Q: Which surface of the target does this minibinder cover? The target is a 2'-5' RNA ligase family protein from Pedobacter.

Target sequence: MSKSEIAPPLILTLRMDEHSQEYFNVLRRKHFPKQRNYLLAHLTLFHHLKENQQTIDAIRAIRSEIFDLQFTGLKFLGGGVAYAAESEPLMKIRHQIADALLDQLIPQDRQGYRPHITVQNKVSFENAKALFEELKATFRPISITAHGLDLWQYLGGPWRHHSHHPFQAKGKK

Starting binder: SLLERTPGPLSYDDVLAILEEFADQGSASRAQLAEVFRRFAESSPDAGEDMMRFVERLKGRMDVARLAEVFVETAPPPD

A model of the two together, with the target as the first chain:
């Protein structure tokens, strides 16, 4: 009953290879409180985009080959833990879209972009710190393959898939 | 107060100074702490790591468990 007929905002995420997706899904299922977890693991590029042609055009304009990226460290959230990623191709894609959509970006999406995958949030500071120290002690860089971009409709907790925008197989021009 | 005199997003140094003022006064309301952390988290992608530093710095001067609890309660929704 609380749903307004204003179009829900869109969220943009990176699609990774299925094996890597499942790896992070396992971690998120284990560590994210079940009653607050509506989502699989995800790497977000934008948290709030308008559902309009400007947005779709900006995303469709991205031309990228499939690329690898690494999670090179952990990020302490205060109430959880995330894996921090580094990738020049991802940063270029993110900046290209941000430049095209600057007029609509919310403050969260305008601040410095630090790609990550959250595996725990909304737990006590003490529990988050314990997991952070545990994971840091055995941390090794994790490589994944980026296959494309996904758009989602934000439904107030759960997300509904909107569209997939694949990258090109290597060797195409 | 420093909180009232500091407009806009709060830097690490702004937050530290405000929290130290609260520690010197011996109290801060939950609402004051929530405002500090909301404004800090809006401008800092590393707010969680900075919270660990604030907890260490203010240990023995404030109720740091309460500080951490309010931070977690006011943090942005997860990705």

A: It covers a strand carrying the target's Lys75 and Phe76, the glycine-rich loop after it, and a helix bearing Phe125 and Phe132. Binder loops also reach the target's Arg114 and Lys122. All structures and binding changes here come from computation, with none measured.

Q: Would you expect Glu49Tyr, in the binder's third helix, to destabilise the complex?

A: Yes, the complex is likely destabilised. The glutamate rests against the target's Lys75 and Phe76 and hydrogen-bonds to the Phe76 backbone. Tyrosine trades all this for contact with the target's Phe132, and backbone hydrogen bonds to the target's Gln111 and His42 also go. The ring seems a poor replacement for a polar anchor.

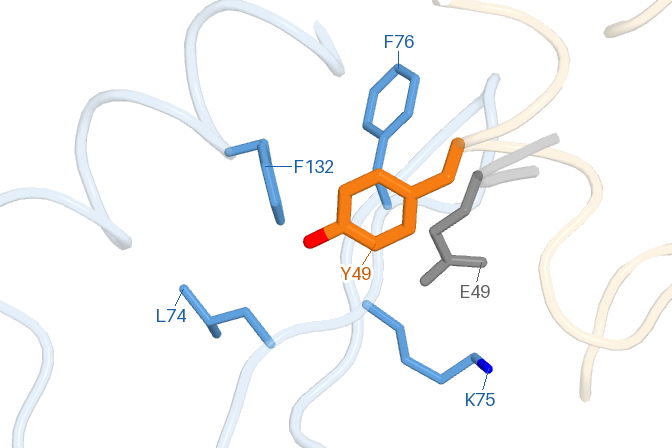
Glu49Tyr near the target's Lys75, Phe76 and Phe132, with the old side chain gray, the new one orange and target residues blue. Each close-up shows one of several predicted models, with close polar atoms joined by dashes; some don't hold up in repeat predictions, and the text doesn't count them.

Q: Suppose I say that Val55Leu, Val72Leu and Pro77Met together impair recognition of the target. True?

A: True, as predicted. Leu55, in the third helix, keeps valine's contact with the target's Phe125. Leu72, in the fourth, also stays on that ring but shifts from the target's Gly79 to Gly78 and Ser124. In the binder's tail, Met77 lies on the target's Gly79, where proline only grazed Lys122. The binder's Phe71 loses the target's Gly78, so crowding is possible, but no single substitution can be blamed.

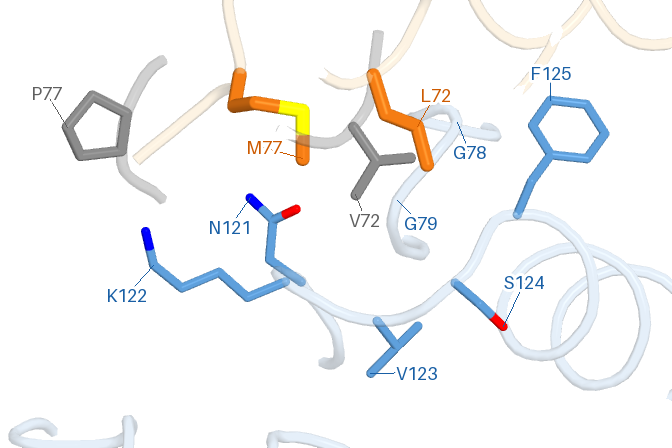
Val72Leu and Pro77Met beside the target's Gly78, Gly79, Lys122, Ser124 and Phe125.

Q: Does Pro76Ser, in the tail, hurt or help binding?

A: It is predicted to help, and this mutant becomes the working design. Proline has no lasting contact, and serine only brushes the target's Gly79 and Asn121. However, the binder's Pro77 now rests on the target's Leu77 and makes a backbone hydrogen bond to Asn121, while the binder's Met52 gains the target's Phe125. Removing a rigid ring may let the tail resettle, although its tip gives up contact with the target's His47.

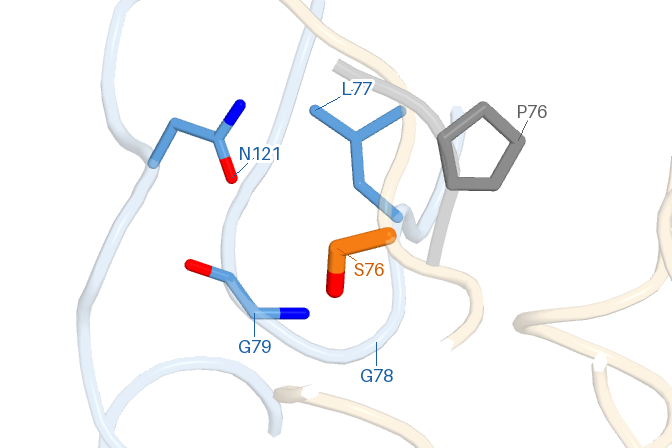
Pro76Ser near the target's Leu77, Gly79 and Asn121, with the old binder superimposed on the new pose.

Q: I'm curious whether Pro77Ser leaves the target bound more firmly than the working design does.

A: No, less firmly, by prediction. Serine keeps neither the contact with the target's Leu77 nor the bond to Asn121. Proline's ring probably supplies both a nonpolar surface and a backbone shape suited to that bond.

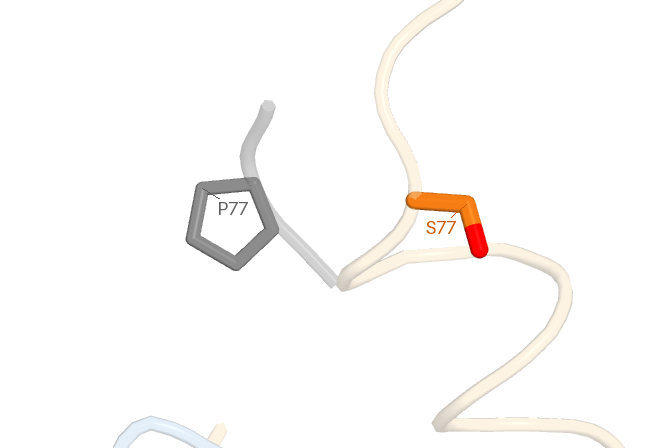
Pro77Ser with the old binder superimposed on the new pose and no target residue near enough to draw.

Q: How does Ser76Gly affect the thermodynamic favourability of binding?

A: The predicted favourability goes down. Glycine loses serine's light touch on the target's Gly79 and Asn121, and the binder's Met52 leaves the target's Phe125. The tail may need some freedom here, but less than glycine allows.

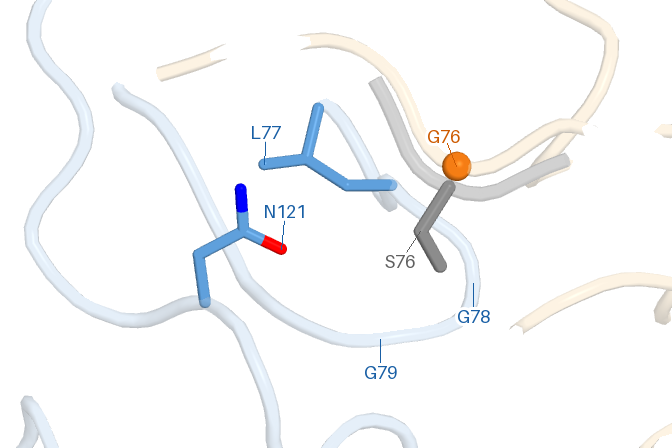
Ser76Gly beside the target's Leu77, Gly79 and Asn121.

Q: Is Pro45Lys, in the loop before the third helix, harmful or helpful?

A: Neither, the prediction suggests, so proline stays. Both residues lie against the target's Arg114. Lysine adds contact with the target's Gly112 and shows a backbone hydrogen bond to Lys75, but its positive charge sits near Arg114, which may cancel the gain.

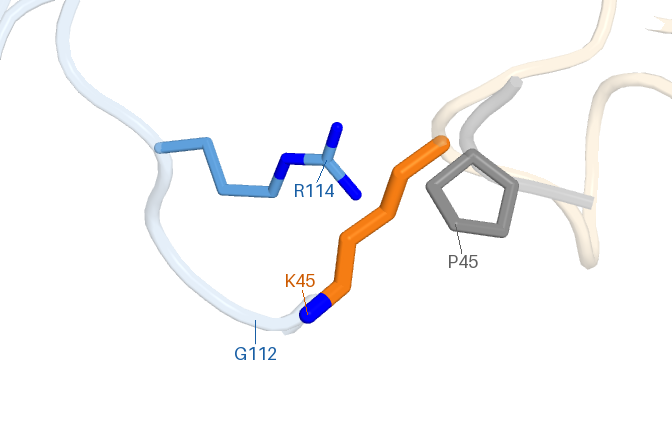
Pro45Lys beside the target's Gly112 and Arg114.

Q: Would you expect Pro45Tyr, Ser76Gln and Asp79Thr together to destabilise the complex?

A: Yes, that is the likely result. Tyr45 keeps proline's contact with the target's Arg114, reaches Gly112, and hydrogen-bonds with Lys75 and Arg114. Gln76 moves onto the target's Lys122. At the binder's tip, Thr79 forfeits aspartate's salt bridge to the target's Arg28 and its contact with Phe32. The binder's Pro77 also loses its bond to the target's Asn121. The tail's losses may outweigh the loop's gains, though the effects cannot be separated.

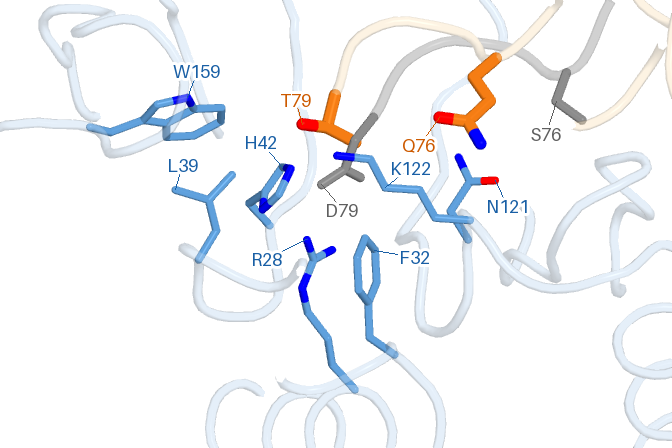
Asp79Thr and Ser76Gln with the target's Arg28, Phe32, Asn121 and Lys122.

Q: Suppose I say that Gln32Glu, Phe40Leu and Ala68Gly together impair recognition. True?

A: Not true; recognition is predicted to improve, and all three enter the working design. Binder positions 32 and 40, in the second helix, have no lasting target contact before or after. In the fourth helix, Gly68 only skims the target's Phe125, on which alanine rested, and the binder's Met52 loses that ring too. The contacts do not explain the gain, and no one substitution earns the credit.

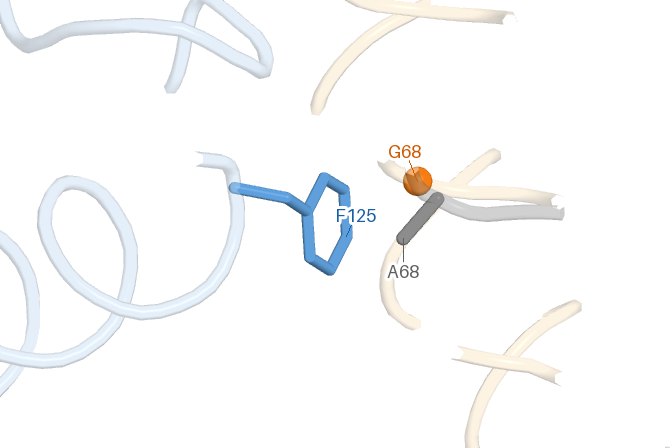
Ala68Gly beside the target's Phe125.

Q: Does Glu49Val hurt or help binding?

A: It hurts badly in the prediction. Valine's side chain cannot hydrogen-bond to the backbone of the target's Phe76 and hardly reaches that residue. The binder's Asp46 also loses its salt bridge to the target's Arg114. As with tyrosine, losing the polar anchor seems costly, despite new contacts elsewhere.

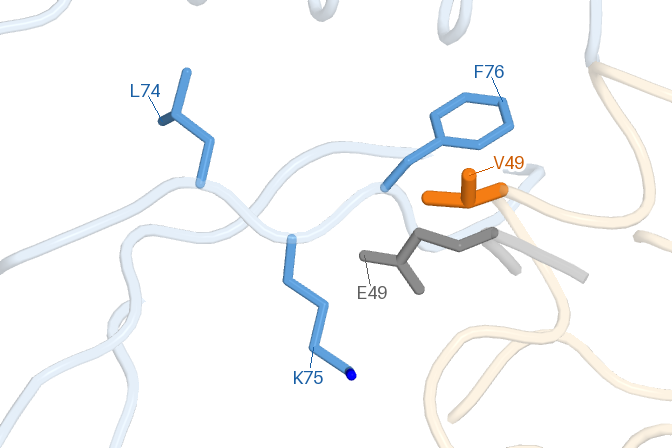
Glu49Val beside the target's Leu74, Lys75 and Phe76.

Q: Do Gly48Val, Glu49Leu and Val55Ile together leave the target bound more firmly than the working design does?

A: No, far less firmly, by prediction, and the binder cannot be placed reliably, so its new contacts are unknown. In the working design, Gly48 sits close to the target's Phe76, Leu77 and Gly78, Glu49 bonds to the target's strand, and Val55 meets the target's Phe125. Added bulk at 48 and the missing carboxylate at 49 are both plausible causes.

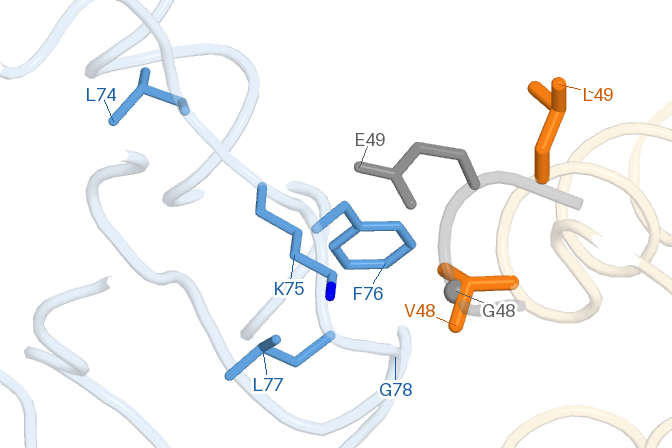
Gly48Val and Glu49Leu near the target's Lys75, Phe76, Leu77 and Gly78.

Q: How does Glu49Asp affect the favourability of binding?

A: It is computed to go up, and Asp49 joins the working design. Aspartate retains glutamate's contact and hydrogen bond with the target's Phe76 and adds a bond between the two backbones. The binder's Pro45 and Val72 also gain the target's Gly112 and Gly78, respectively. Shorter by one carbon, the side chain probably draws the binder closer to the strand.

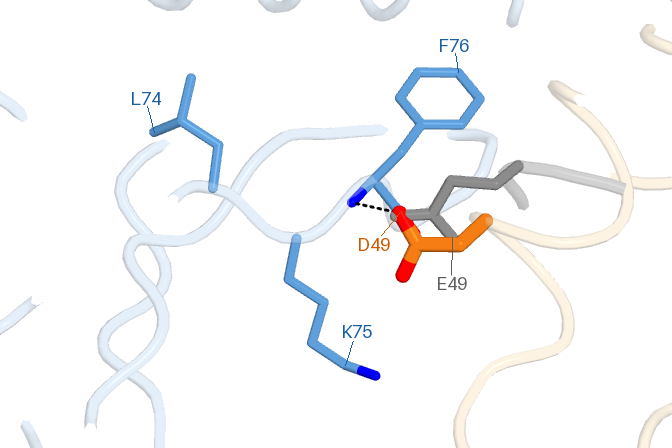
Glu49Asp beside the target's Leu74, Lys75 and Phe76.

Q: Is Ser43Asn harmful or helpful?

A: Neither, on the prediction, and serine is kept. Both are small polar residues, and at this spot in the binder's second helix neither holds a contact with the target.

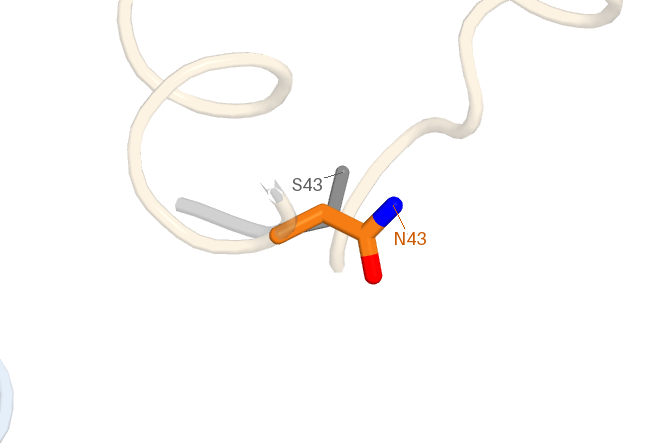
Ser43Asn, with no target residue near enough to draw.

Q: Would you expect Val64Asp to destabilise the complex?

A: Yes, it is likely destabilised a great deal. Neither residue engages the target from this position in the fourth helix, so the contacts offer no explanation. A charge replacing a nonpolar side chain might disturb the binder's own fold.

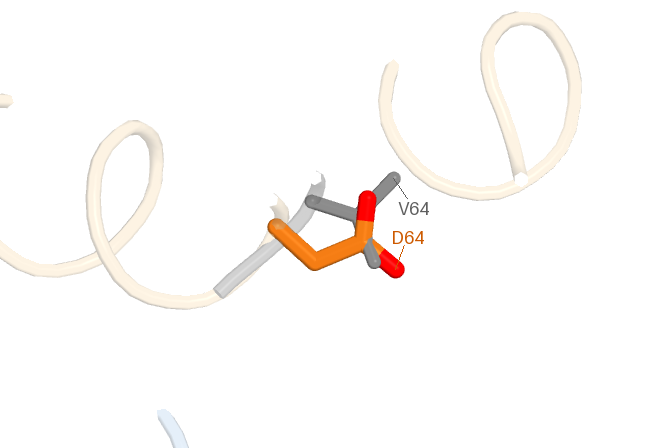
Val64Asp, with no target residue within drawing range.

Q: Suppose I say that Pro78Asp, in the tail, impairs recognition. True?

A: Not true; predicted recognition stays about steady, and proline remains. It only grazes the target's Gln108 and Asn121, whereas aspartate forms a salt bridge with Lys122. Such a pair may be worth little on a mobile tail, where water competes for both charges.

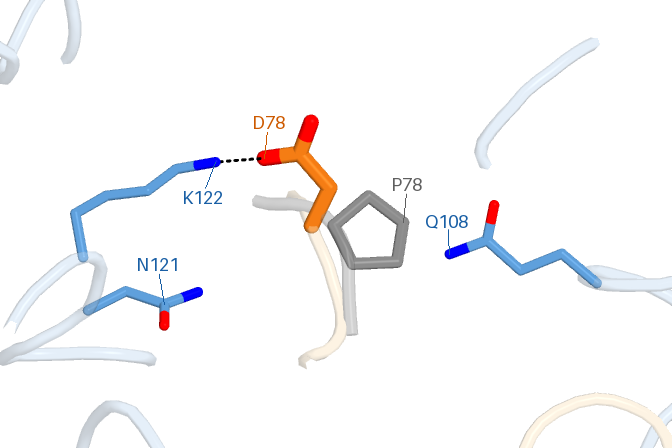
Pro78Asp near the target's Gln108, Asn121 and Lys122.

Q: Does Glu69Asp hurt or help binding?

A: Neither is predicted, so glutamate stays. Both acids, in the fourth helix, merely brush the target's Phe125. Shortening the side chain presumably matters little without a close partner.

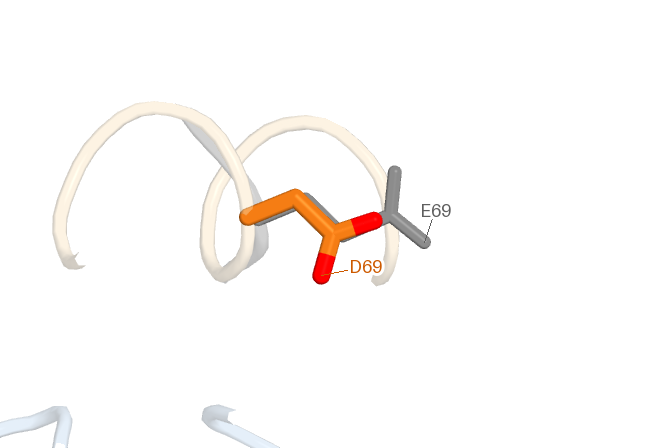
Glu69Asp, with no target residue close enough to show.

Q: I'm curious whether Gly48Trp, Val55Met and Pro77Leu together leave the target bound more firmly than the working design does.

A: No, much less firmly, by prediction, with no trustworthy placement of the binder. Tryptophan needs room where glycine lies close to the target's strand, methionine replaces a compact partner of the target's Phe125, and leucine removes the proline that meets the target's Leu77 and Asn121. Both mutants that enlarge position 48 fare badly, but both also alter position 55, so the cause stays uncertain.

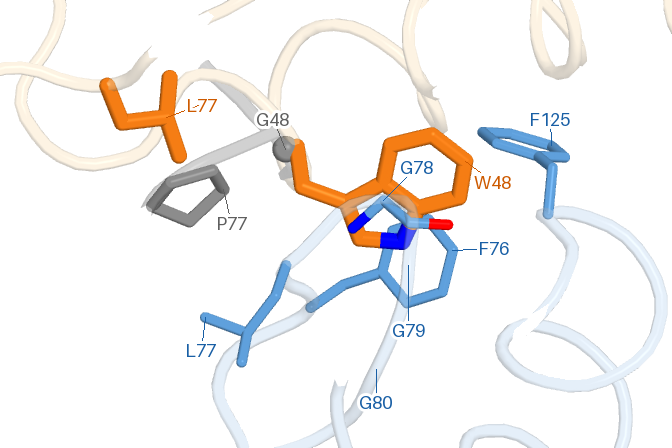
Gly48Trp and Pro77Leu near the target's Phe76, Leu77, Gly78 and Gly79, with the mutant superimposed on the earlier design's pose.

Q: Which design is best overall?

A: The one carrying Gln32Glu, Phe40Leu, Glu49Asp, Ala68Gly and Pro76Ser. It is predicted to bind far better than the start, with a confidently modelled interface.

Final binder: SLLERTPGPLSYDDVLAILEEFADQGSASRAELAEVFRRLAESSPDAGDDMMRFVERLKGRMDVARLGEVFVETASPPD

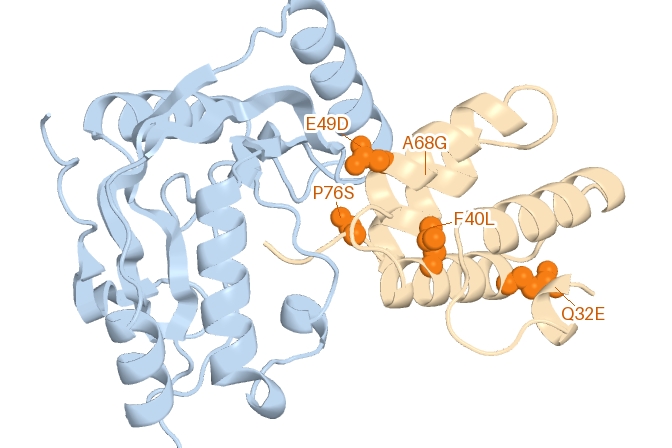
The final complex, with the target pale blue, the binder pale orange and side chains that differ from the start as orange spheres.

Q: What does this target want from a binder?

A: The predictions favour a short acid at binder position 49, bonded to the backbone of the target's Phe76. Nonpolar Met51, Met52, Val55, Phe71 and Val72 on the binder cover the target's Phe76, Phe125, Phe132 and glycine loop. The binder's Asp46 pairs with the target's Lys75 and Arg114, and its Asp79 with the target's Arg28. In the tail, serine at 76 and proline at 77 are preferred.

The predictions disfavour tyrosine or valine at binder position 49, aspartate at 64, glycine at 76 and serine at 77. Extra bulk at 48, 55 or 72 also looks risky, though it appears only in combined substitutions.